The target is a bacterial toxin.

Target sequence: MYKLSNLAAKDFEGIFEYTLVNFGIRKADEYTKNLHDVLEVISPNPLIGIECTEIAVGVRRHNHSKHAIFYRYRTDDIFVIRILHQQMEPLKHFYFE

Starting minibinder: QEEEEEEFARLSSRLFEYIENVLSPDEKKKAIKKFKFFADKLDSKSKVVREVLRKLDKLLASA

Folding the sequences together gives this model.
């Protein structure tokens, strides 16, 4: 099971809108399904992501397609903090987008 | 935290306007369902976020 932070939900919404507007509903649906599938892989295997202590203690990163998923694992789930484009510098955008 | 929620609400309003005015009825239904699926994954929901979700539910019911 995974849960989204408010910022991660905004990140997703922006990616969904961009994909929908530029590539249509089929591509947007495909992206959301693929994202869900990746998060469902991470949930039972939360150590699969690489530790990103330069951002904060306990934060892990898993790259998927053109985006990086930043999360913490918690007792019963993973908490998705951000979904940022891999070309973005995480420290510049992690708290301010 | 309040700024983050306000940004989410603003982006949601823009997205809902696009969905209503640009997409075909079938596409509209798909887009609304997919957004609802991820919105249900939110860890916590403030009053601002719940109001966005209420508008989403109304759109889904009319789609």

All structures and changes in binding described here are predictions, not measurements.

Should the F8I/K34R/F37W variant be expected to bind worse than the starting binder, which serves as the baseline?

Result: Yes, worse, and the substitutions are dropped. In the baseline, binder F8 rests on target A9 and E13, binder K34 forms a salt bridge with target D29, and binder F37 lies against target H36. The variant cannot be placed reliably on the target, so contacts do not reveal the cause.

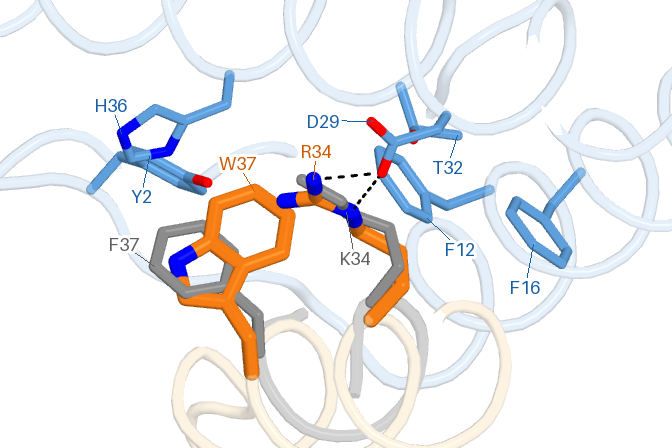
K34R and F37W near target F16, D29, T32 and H36, with old side chains gray, new ones orange and target residues blue. Throughout, dashed lines are the polar contacts of just the one model drawn; the discussion ignores those that don't recur across predictions.

What happens to predicted binding when the binder carries F8L alone?

Result: It deteriorates, so F8 stays. Leucine at this first-helix position still meets target A9 and E13 and also reaches K10. The flat aromatic ring may simply fit this surface better.

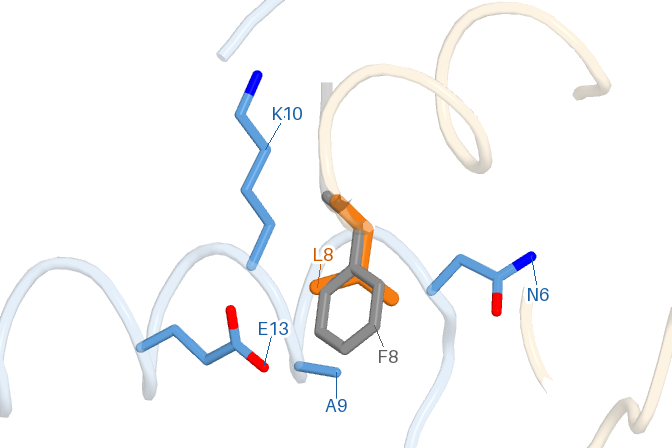
F8L beside target N6, A9, K10 and E13.

Is predicted binding increased, decreased or unchanged by E5I/L11V/K41R?

Result: Greatly decreased, and the baseline stands. Beforehand, binder E5 hydrogen-bonds to target N6, binder L11 leans on target E13, and binder K41 lies along target Y2 and L4. With no dependable model of the new complex, the loss cannot be traced to any one substitution.

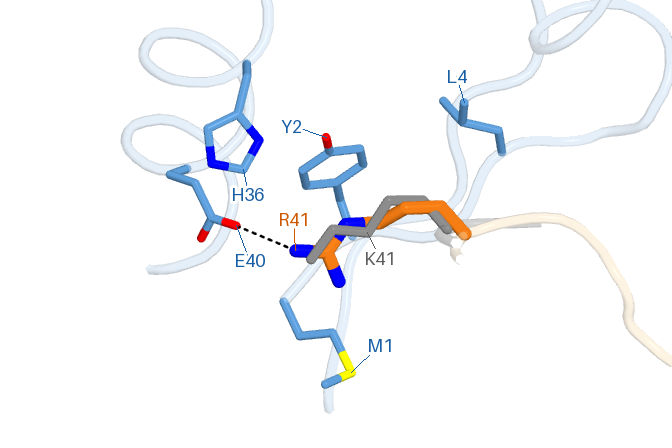
K41R near target Y2, L4, H36 and E40.

Does Q1H/F8W/L15K weaken or strengthen the binder's predicted grip?

Result: It weakens it, and the set is discarded. Binder Q1 only grazes target N6, but binder L15 sits against target E13, F16 and E17. Lysine may suit that partly nonpolar spot poorly despite the nearby acids, or tryptophan may be too bulky at position 8. The variant's placement is too uncertain to tell.

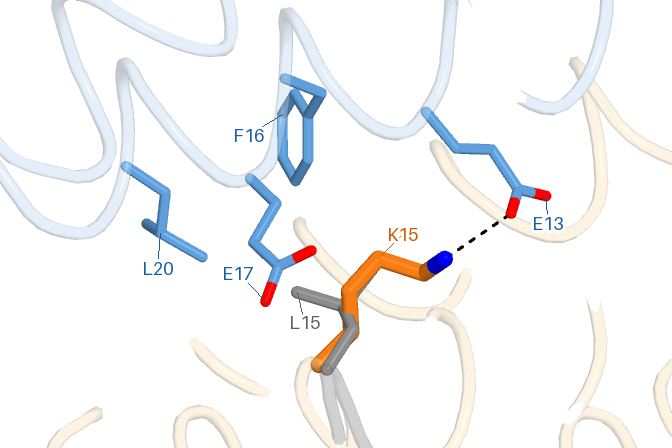
L15K among target E13, F16, E17 and L20.

Is L15E/L23G/E27K predicted to be a stronger or weaker binder than the baseline?

Result: Far weaker, so nothing carries forward. No credible bound arrangement emerges. In the baseline, the binder's loop residue L23 covers target L20, and its E27 meets target I25. Glycine removes the leucine side chain, while glutamate at binder position 15 would plausibly be repelled by target E13 and E17.

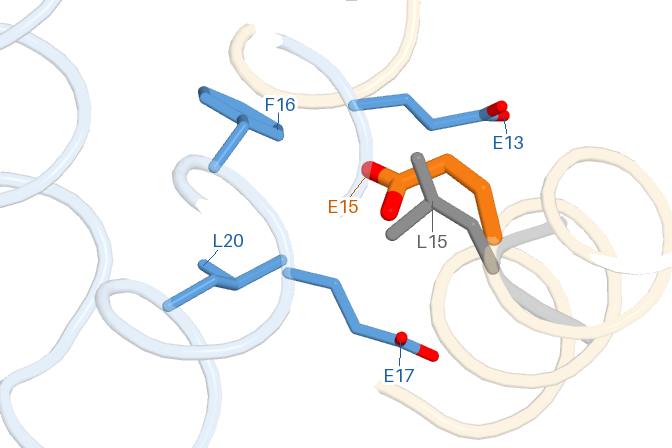
L15E, overlaid on the baseline pose, with target E13, F16, E17 and L20.

Tighter or looser predicted binding after F8V?

Result: Much looser, and F8 is retained. The variant finds no trustworthy position on the target. Short, beta-branched valine probably cannot replace the ring over target A9 and E13, and it is also less comfortable in a helix than leucine.

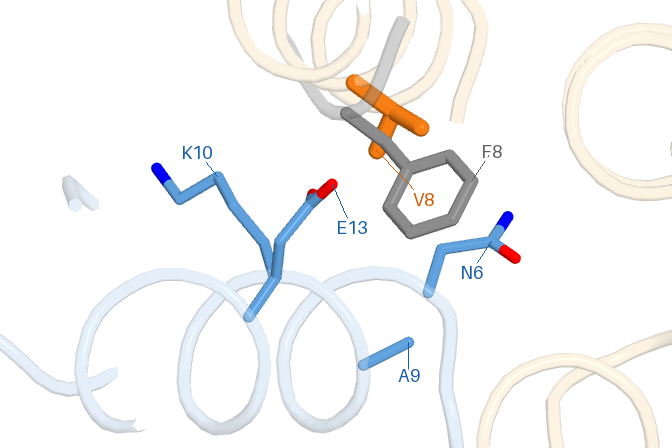
F8V, overlaid on the baseline pose, with target N6, A9, K10 and E13.

Should F38I be expected to bind worse than the baseline?

Result: No, it is predicted to bind better and becomes the baseline. On the binder's second helix, F38 touches target Y2, L4, F12, T32, L35 and H36, whereas I38 settles against F12, E13 and F16. Binder L11 also gains contact with target K10. The smaller hydrophobic side chain may let the helices seat more comfortably.

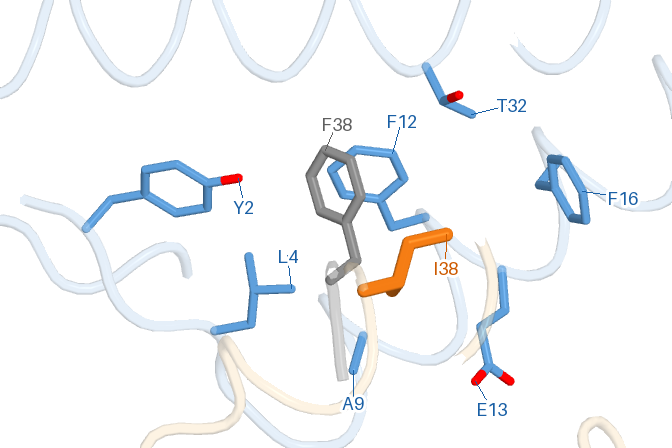
F38I with target Y2, L4, F12, E13, F16 and T32.

What happens to predicted binding with L11D/F37W/D43N?

Result: It deteriorates sharply, and the baseline is unchanged. The complex cannot be modelled with confidence, but the old contacts suggest reasons. Binder D43, in a loop, forms a salt bridge with target R74 that neutral asparagine cannot make, and L11D puts an acid where leucine lay against target E13.

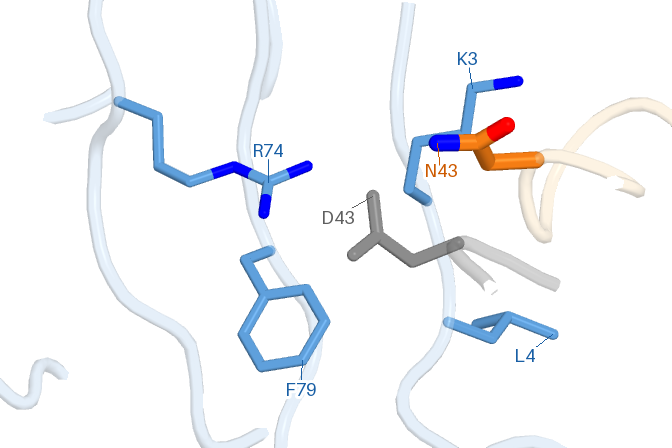
D43N, overlaid on the baseline pose, with target K3, L4, R74 and F79.

Does E5Y/K34R/D43W leave predicted binding increased, decreased or unchanged?

Result: Greatly decreased, so the set is dropped. Binder E5 now hardly reaches target N6, whereas binder K34 and D43 pair with target D29 and R74. Replacing the aspartate with a bulky, neutral ring is a plausible cause, though no reliable structure supports this.

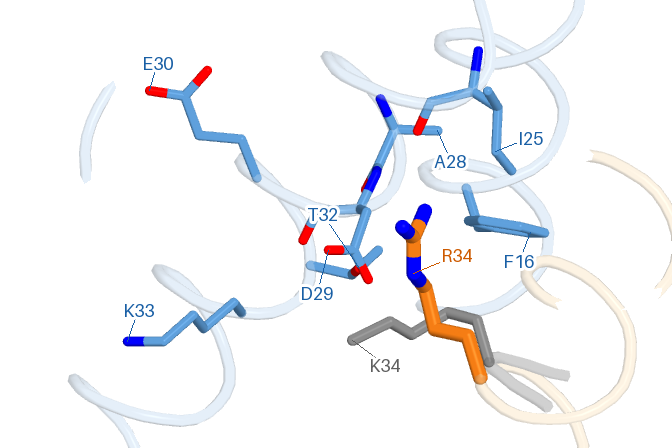
K34R, overlaid on the baseline pose, with target F16, D29, T32 and K33.

Would E5I/L42V/A63L weaken or strengthen the modelled grip?

Result: It strengthens it greatly, and all three substitutions join the baseline. Binder position 5 still only brushes target N6, and position 63 makes no lasting contact. In the binder's loop, V42 skims target L4, N6 and A9, where L42 pressed on A9. Binder E7 shifts its packing from target K10 to L7. These modest changes do not explain so large a gain.

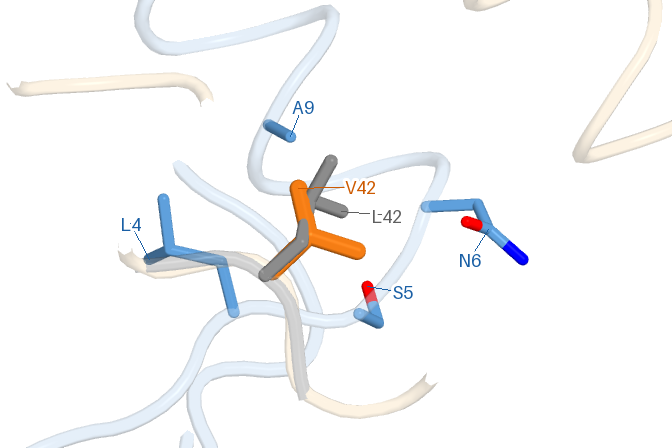
L42V beside target L4, S5, N6 and A9.

Is F8L/K34I/K41R expected to be a stronger or weaker binder than the baseline?

Result: Far weaker, and it is set aside. Binder L8 makes only glancing contact, and I34 loses the salt bridge to target D29, although binder K30 picks one up. Binder R41 keeps the lysine's contacts, while binder E7 and A31 lose their packing on target L7 and F16. Poorer packing along both helices may be responsible.

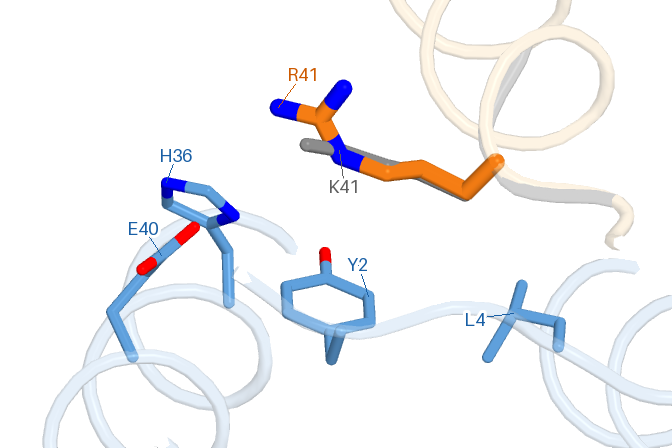
K41R with target Y2, L4, H36 and E40.

Tighter or looser modelled binding after E4A/A39L/K41R?

Result: Much looser, so the baseline holds. Binder A4 still meets target L7, binder R41 keeps the backbone hydrogen bond to target L4, and position 39 remains marginal. Despite some new contacts elsewhere, binder E7, L11 and A31 stop packing against target L7, K10 and F16, respectively, suggesting that the binder sits differently.

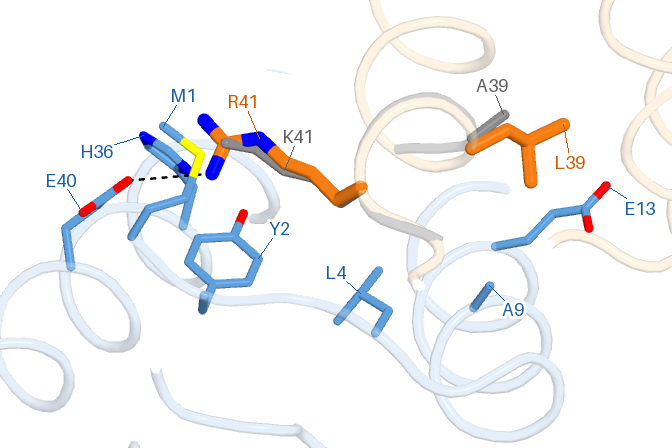
K41R and A39L near target Y2, L4, A9, E13 and H36.

Should S44G be expected to bind worse than the baseline?

Result: No, about the same, and S44 is kept. This binder loop residue only grazes target N6, and glycine has no steady partner, so there is apparently little to lose.

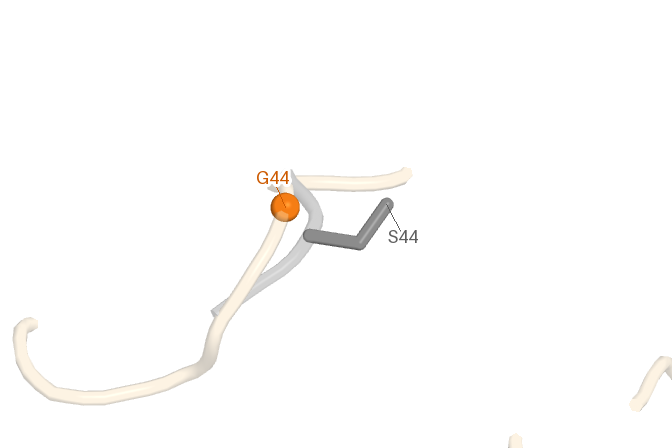
S44G, with no target residue close enough to be drawn.

What happens to predicted binding when the binder carries Q1S?

Result: It stays about level, and the substitution is not adopted. The binder's first residue gives up a faint touch on target E97, which probably contributes little.

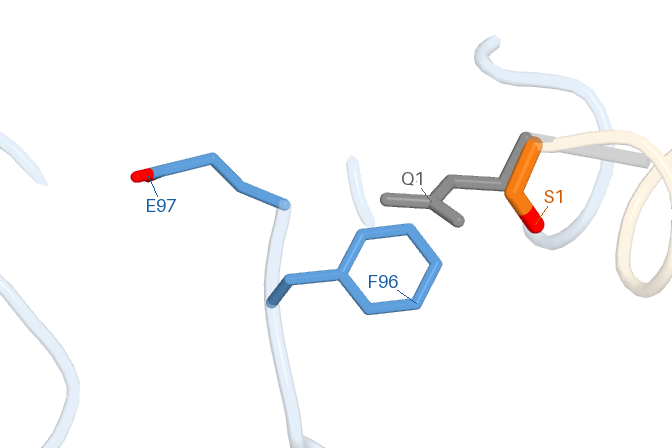
Q1S near target F96 and E97.

Is computed binding increased, decreased or unchanged by E7D?

Result: Greatly decreased, so E7 stays. From the binder's first helix, glutamate both lies against target L7 and forms a salt bridge with target K10. Aspartate keeps the bridge but packs against K10 instead of L7. Since the charge is the same, the extra reach of glutamate seems to matter.

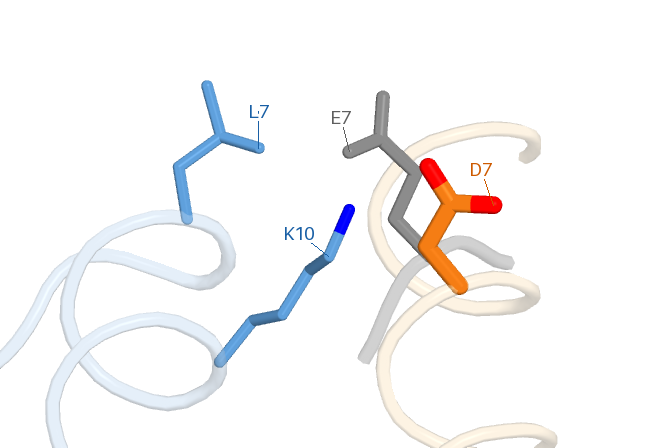
E7D beside target L7 and K10.

Does E7Y/L11A/D43S weaken or strengthen the predicted grip?

Result: It weakens it greatly, and the set is discarded. Binder Y7 touches target L7 and K10 but forms no salt bridge, and binder A11 scarcely reaches the surface that leucine covered. Binder S43 keeps the backbone bond to target L4 but offers target R74 only a hydrogen bond. Any of these losses could contribute.

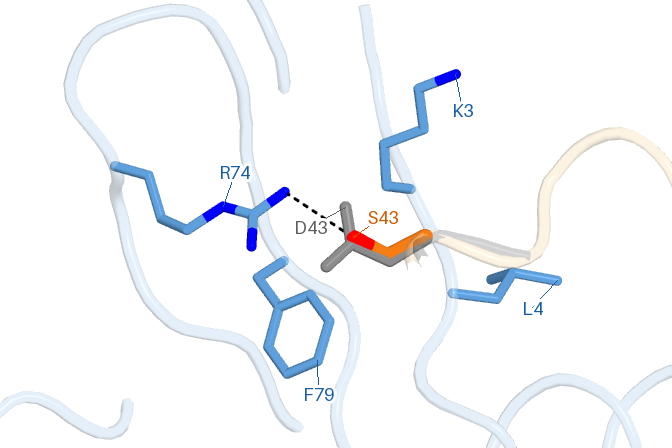
D43S with target K3, L4, R74 and F79.

Is K34R alone predicted to give a stronger or weaker binder than the baseline?

Result: Weaker, so K34 remains. Arginine preserves the salt bridge with target D29 and adds a hydrogen bond to target T32, but binder A31 loses contact with target F16. The larger charged group may disturb the neighboring packing.

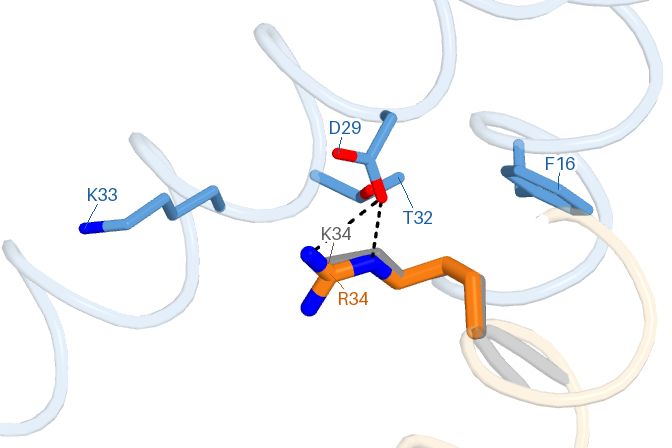
K34R with target F16, D29, T32 and K33.

The best design overall carries E5I/F38I/L42V/A63L and is predicted to bind far better than the starting one.

Final sequence: QEEEIEEFARLSSRLFEYIENVLSPDEKKKAIKKFKFIADKVDSKSKVVREVLRKLDKLLASL

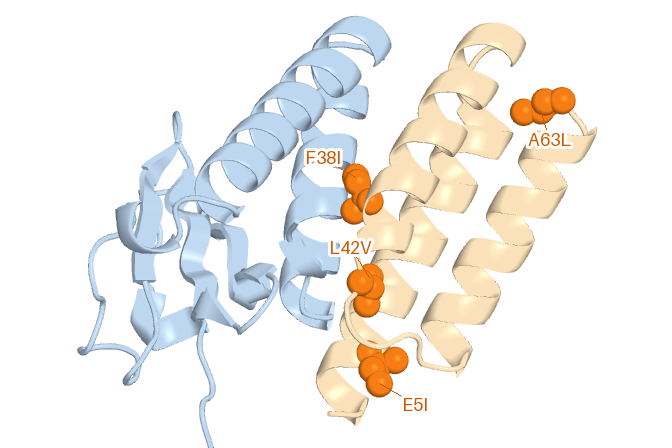
The final complex, with the target pale blue, the binder pale orange and side chains that differ from the start as orange spheres.

What does this target want from a binder?

The predictions favor two helices that cover the target's surface from L7 to I25, supported by complementary charges. Single substitutions give the clearest evidence. They favor phenylalanine over leucine or valine at binder position 8, and isoleucine over phenylalanine at 38, facing target F12 and F16. They also favor glutamate at 7, long enough to span target L7 and K10, and lysine over arginine at 34, opposite target D29.

Combined trials suggest, less firmly, keeping binder L11 and L15 against the target helix, K41 alongside target Y2 and L4, and D43 paired with target R74. E5I/L42V/A63L is favored as a group, while positions 1 and 44 tolerate the smaller residues tried. The predictions argue against shortening binder residue 7 or 8 and, more tentatively, against placing charges at 11 or 15, arginine at 41 or a neutral residue at 43.